The target was ferrous iron transport protein A from Staphylococcaceae.

Target sequence: MVNIANAEIGVTYRIVSLKTNNYYLKHRLRALGCREGSELSIHQKGLFKGPCTINIKGQHICIRNCDACDIHLENAYE

Starting minibinder: NIAKKKAIYSEDGNYIFVVESKEDLLEIIENKDEFEEDDEVMIDYNGVNVMINGKYFWIFDVRKLKFYEFKDDEEFEEKVKEVLKELQ

This is the structural model for those sequences.
């Protein structure tokens, strides 16, 4: 199953599940209008299980590896 | 201890700080030895995101879209101060 941590840079995905215990991140994403079904792409990934930066709703957001693993995705264009 | 008390989210080795001053950001970094090796720490100050995970460090500057990675504590701390100076 694809999540933010293992997704390909530059590919557009759709959020399938926002099941994260990081309620701060969840609230921040919802404040941007992000929800299940929203599109995102991976901008950059840090080495050594580092953070991922994503582009969503015209914003760049930094997501810790542990949070990235909990956000499940599917390819947006099939 | 002091660093952990400022977290807005803290659960089983996960710490999230959102700080409103450079001084608070630097204070957490100066006390990073209080975190365990597998703790995942993220600090957000004014569009600058700092992450600490064991021996590794990252800085993401949202405004410049610049991403820095470090294995060396001194290089990391120097870059943080440099980035913060650019914010005023």
């Amino acid at each position: 199953m694809v999540n933010i941590a293992n997704a390909e840079i530059g590919v557009t995905y759709r959020i399938v599940s926002l099941k994260t215990n990081n309620y701060y991140l969840k609230h921040r994403l919802r404040a941007l209008g992000c929800r299940e079904g929203s599109e995102l792409s991976i901008h950059q990934k840090g080495l050594f299980k580092g953070p991922c930066t994503i582009n969503i709703k015209g914003q760049h957001i930094c997501i810790r590896n542990c949070d990235a693993c909990d956000i499940h995705l599917e390819n947006a264009y099939e | 201890n002091i660093a952990k008390k400022k977290a807005i989210y803290s659960e089983d080795g996960n710490y999230i700080f959102v700080v409103e001053s450079k001084e608070d950001l630097l204070e957490i970094i100066e006390n990073k030895d209080e975190f365990e090796e597998d703790d995942e720490v993220m600090i957000d100050y004014n569009g600058v995101n700092v992450m600490i995970n064991g021996k590794y460090f990252w800085i993401f500057d949202v405004r410049k879209l610049k991403f820095y990675e470090f294995k060396d504590d001194e290089e990391f701390e120097e870059k943080v101060k440099e980035v913060l100076k650019e914010l005023q």

Every structure and binding effect described here was predicted by computation, not measured.

## Mutant 1

The binder received the replacements E40Y, F60L and F67R. E40 had hydrogen-bonded to target R64 and C66, while F60 had covered target T53, H60 and C62, and F67 target Q44, G46, P51 and T53. The mutant scored far below the starting design, the initial baseline. It could not be placed reliably on the target, leaving the cause unresolved.

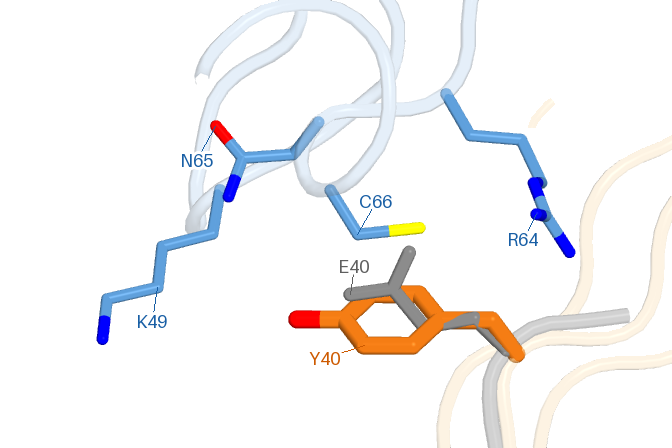
E40Y overlaid on the baseline pose near target K49, R64, N65 and C66, with the old side chain gray, the new orange and target residues blue. Dashes in these pictures mark polar contacts in a single prediction; a bond that most other predictions lack is treated as absent in the text.

## Mutant 2

E40Q and M42F altered two binder residues touching target R64, and N53R one that grazed target F48 and K49. A large predicted loss followed. With no dependable model of the complex, no single replacement could be blamed.

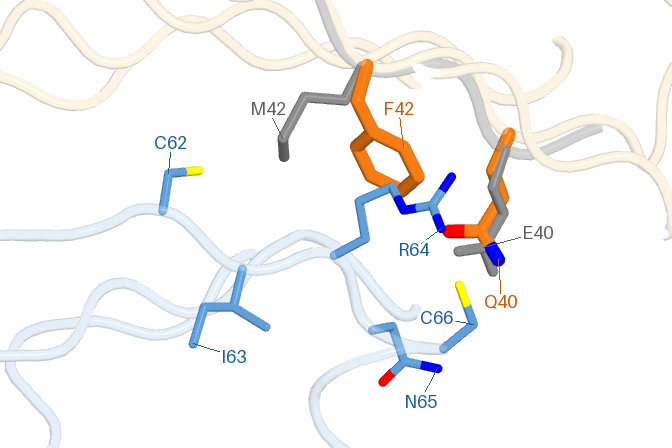
E40Q and M42F overlaid on the baseline pose beside target C62 through C66.

## Mutant 3

E40T shortened the binder's partner for target R64 and C66, while F60A and F67L removed two rings resting on target T53. These replacements were predicted to diminish binding greatly. The binder's placement was uncertain, so lost aromatic packing was only a possible cause.

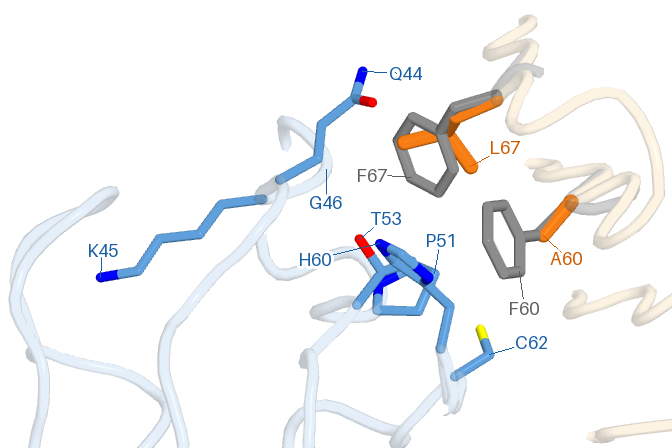
F60A and F67L overlaid on the baseline pose near target P51, T53, H60 and C62.

## Mutant 4

F60S and F67S exchanged the same rings around target T53 for small, polar serines. The design was far inferior by the score and again lacked a trustworthy pose. Since binder E40 was retained, at least one phenylalanine apparently mattered in itself.

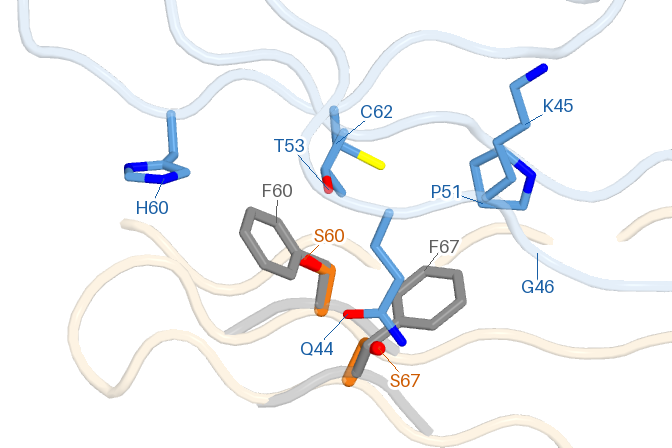
F60S and F67S overlaid on the baseline pose near target P51, T53, H60 and C62.

## Mutant 5

I8R replaced a binder residue lying against target Y24, and D44E lengthened one that scarcely reached target Y24 and R28. The mutant scored above the baseline and took its place. R8 kept the packing, while E44 packed against and hydrogen-bonded to target Y24 and formed a salt bridge with target R28. Glutamate's extra methylene probably brought its charge within reach, although neither replacement was tested alone.

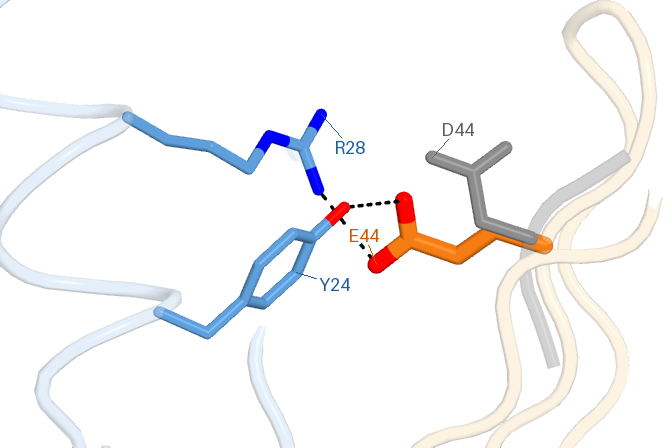
D44E beside target Y24 and R28.

## Mutant 6

The new baseline received Y9Q, I16V and F67S. Y9 had contacted target N21 and N22, I16 target Y24 and R64, and F67 the target patch around P51. The predicted loss was large. Q9 made no lasting contact, V16 touched only target Y24, and S67 offered a hydrogen bond to target Q44. The smaller side chains probably buried too little surface.

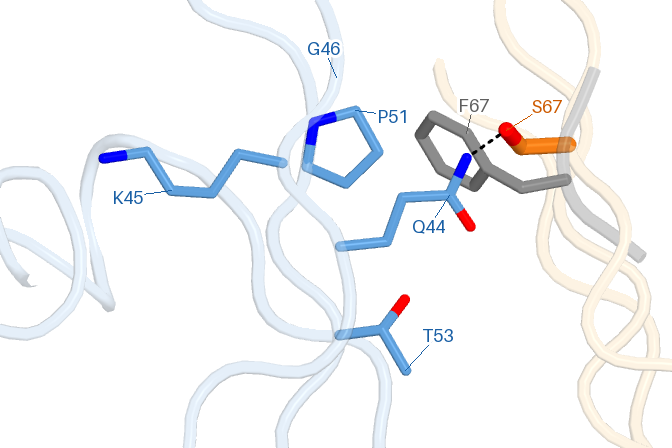
F67S against target Q44, K45, G46, P51 and T53.

## Mutant 7

I16K put a positive charge where the binder had touched target Y24 and R64, and N53M changed a marginal neighbor of target F48 and K49. The pair was predicted to diminish binding. M53 stayed marginal, while K16 still met target Y24 but lay near target R28, suggesting charge repulsion.

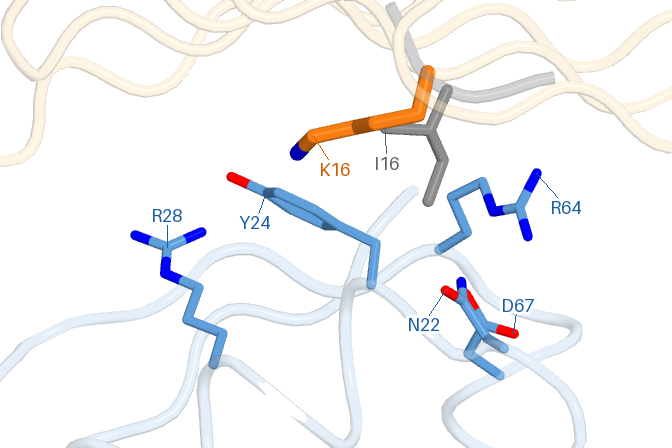
I16K among target N22, Y24, R28, R64 and D67.

## Mutant 8

E11H changed a binder residue that brushed target N21, and Y56V removed a ring resting on target F48. The mutant scored far below the baseline. Neither new residue held a steady contact. Losing the aromatic pairing seemed the likelier cause, as valine has much less reach than tyrosine.

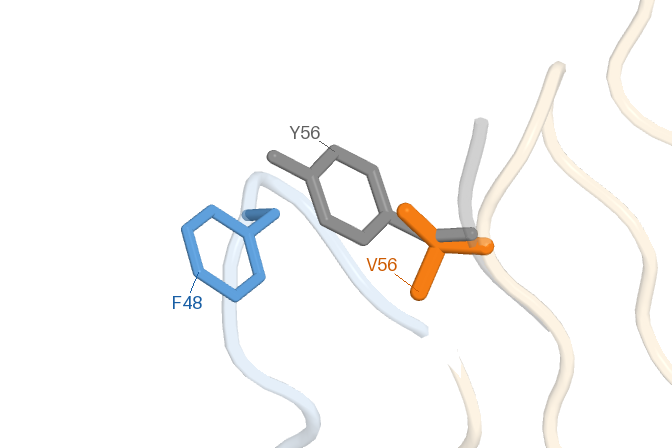
Y56V beside target F48.

## Mutant 9

N53R, L65G and F67L came together. N53 had skimmed target F48 and K49, L65 had leaned on target H60, and F67 had spanned the target patch around P51. The result was inferior by the score. R53 hydrogen-bonded to the target backbone at F48 and K49, but G65 made only glancing contact and L67 kept just target Q44. Lost packing probably outweighed the new bonds.

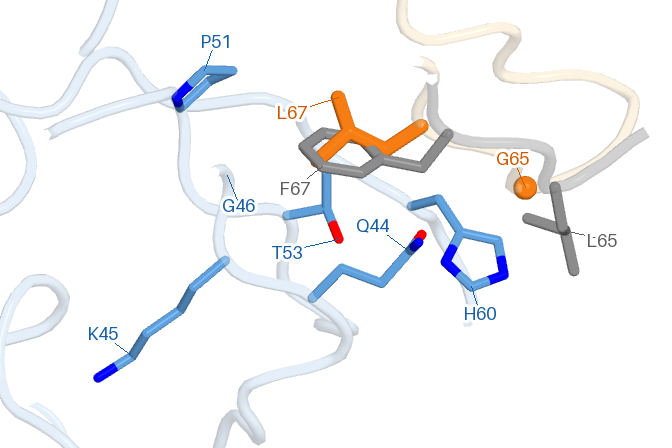
L65G and F67L near target Q44, P51, T53 and H60.

## Mutant 10

E40S shortened the binder's link to target C66, and W58V removed the indole covering target G50 and P51. Predicted binding fell sharply. S40 only grazed target R64, V58 retained target P51 alone, and binder Y56 stopped packing against target F48. The tryptophan may have supported neighboring contacts as well as its own.

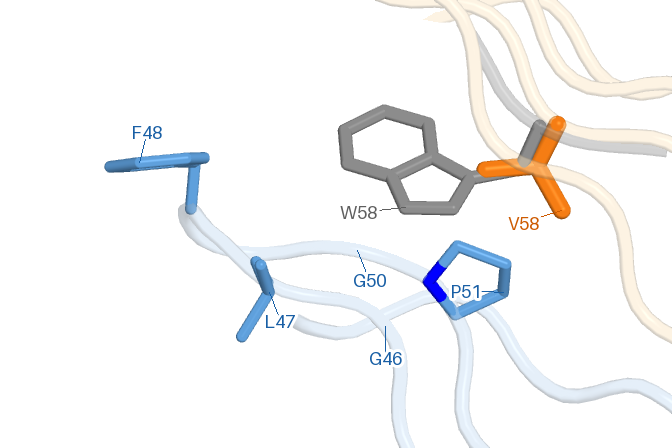
W58V near target G46, L47, F48, G50 and P51.

## Mutant 11

I16D placed an acid where the binder had touched target Y24 and R64, while E20K and E75K changed residues without stable target contacts. The predicted gain was large, and all three entered the baseline. D16 kept target Y24, hydrogen-bonded to target N22 and formed a salt bridge with target R64, despite the nearby negative charge of target D67. Those polar bonds probably drove the gain, though longer-range effects of the lysines remained possible.

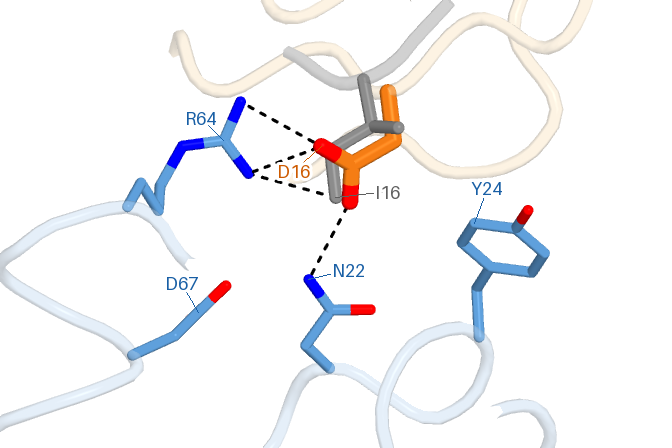
I16D among target N22, Y24, R64 and D67.

## Mutant 12

D16I restored isoleucine in place of the binder's partner for target N22 and R64. It came with E11D, at the fringe near target N21, and D33E, outside the interface. This mutant was far inferior by the score. I16 packed against target Y24 and R64 without the polar bonds, and binder E40 lost its salt bridge to that arginine. The reversal strengthened the case for aspartate.

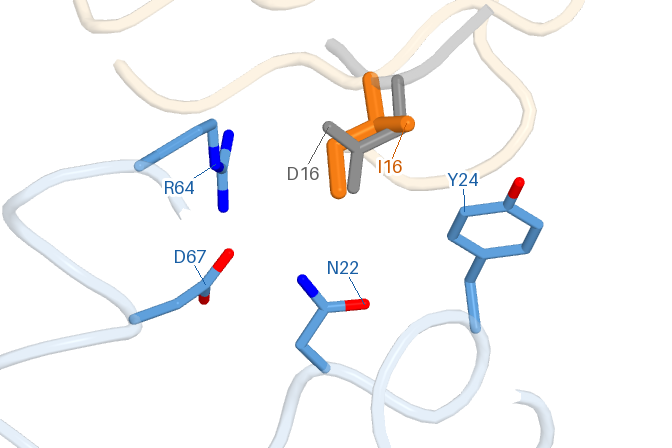
D16I among target N22, Y24, R64 and D67.

## Mutant 13

Y9G removed a binder ring lying along target N21 through Y24, while D16S and E40D altered two acids paired with target R64. Together they were predicted to diminish binding greatly. G9 lost contact, S16 hardly reached the target, and D40 kept only a backbone hydrogen bond to target R64. Both the missing ring and the broken salt bridges plausibly contributed.

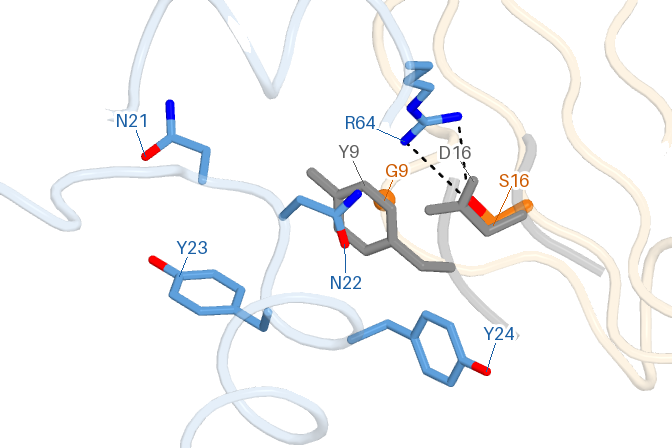
Y9G and D16S near target N21 through Y24 and R64.

## Mutant 14

L25A and N53R replaced binder residues with no persistent target contact in this baseline, and V62R one that brushed target H60. The mutant was superior by the score and became the baseline. R53 hydrogen-bonded to the target backbone at F48 and K49, R62 packed against target H60 despite approaching the positive target R28, and A25 stayed uninvolved. Either arginine's reach may have helped. N53R had also appeared in mutants 2 and 9, where its companions may have masked a benefit.

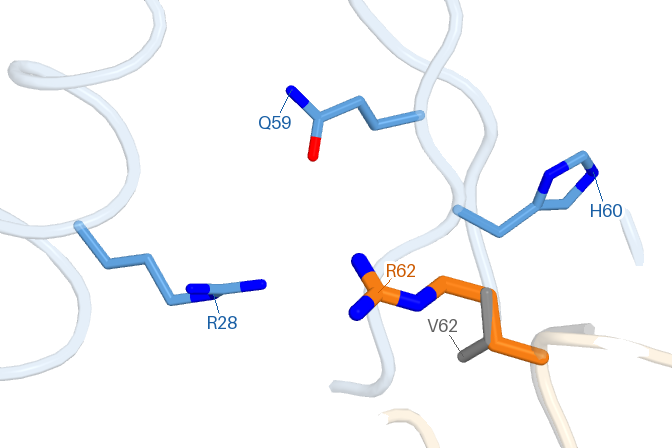
V62R near target R28, Q59 and H60.

## Mutant 15

E11S changed the binder's faint contact with target N21, and D16T replaced the acid bonded to target N22 and R64. The design scored below the baseline. S11 made no steady contact, while T16 packed against target Y24 and hydrogen-bonded to target R64. A neutral hydroxyl apparently made an incomplete substitute for the carboxylate.

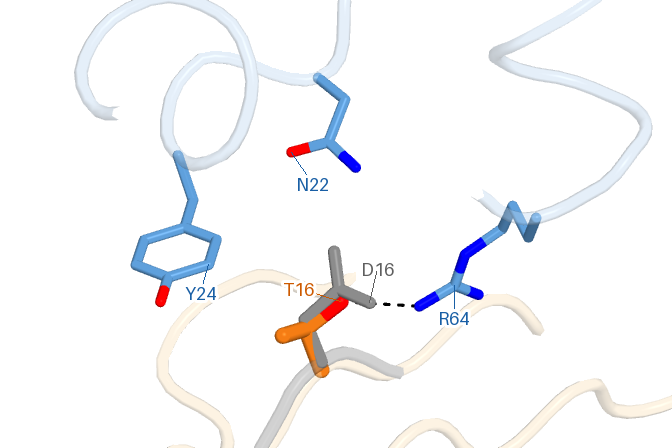
D16T beside target N22, Y24 and R64.

## Mutant 16

D16T again replaced the partner of target N22 and R64, now with I29V and K85E outside the interface. The outcome was a predicted loss. T16 made the same contacts as before, and a similar result with different companions pointed to the missing aspartate.

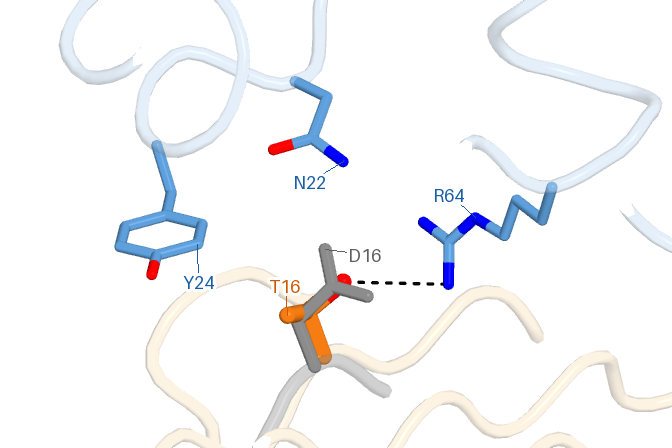
D16T in this mutant, with target N22, Y24 and R64.

## Mutant 17

R8L, E40V and R53I made three charged binder residues hydrophobic. R8 had touched target Y24, E40 had paired with target R64, and R53 had bonded to the target backbone at F48 and K49. The mutant scored far below the baseline. L8, V40 and I53 packed against target Y24, R64 and K49, respectively, but this apparently could not make up for the lost salt bridge and hydrogen bonds.

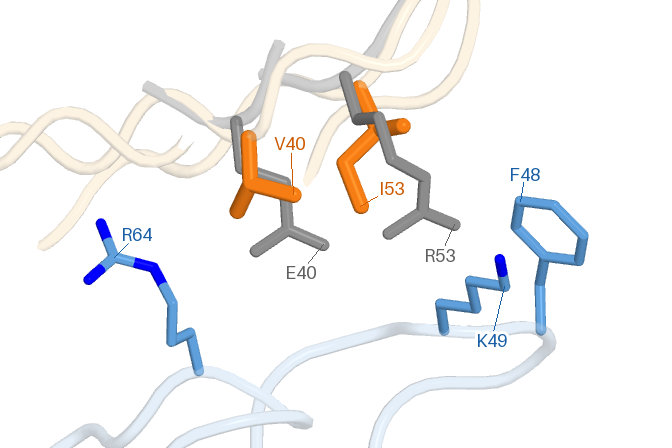
E40V and R53I near target F48, K49 and R64.

## What the predictions favored

Mutant 14 was the best design and scored far above the start. It carried I8R, I16D, E20K, L25A, D44E, N53R, V62R and E75K.

Final sequence: NIAKKKARYSEDGNYDFVVKSKEDALEIIENKDEFEEDDEVMIEYNGVNVMIRGKYFWIFDRRKLKFYEFKDDEKFEEKVKEVLKELQ

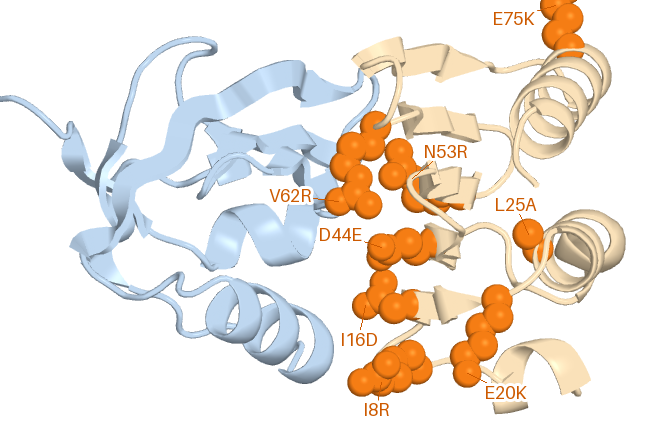
The final complex, with the target pale blue, the binder pale orange and side chains differing from the start as orange spheres.

The predictions favored acids facing the target's arginines: binder D16 and E40 at target R64, and binder E44 at target R28. Position 16 had the strongest evidence, with designs carrying isoleucine, serine or threonine scoring below their aspartate baselines. Arginines at binder positions 53 and 62 were favored as part of a group, reaching the target's F48–K49 backbone and H60.

The favored designs also kept large packing residues: binder Y9 along target N21 through Y24, Y56 on target F48, W58 over target G50 and P51, F60 and F67 around target T53, and L65 on target H60. Although replacements always came in combination, the predictions argued against shrinking these side chains, removing the acids near target R64, or putting a positive charge at binder position 16.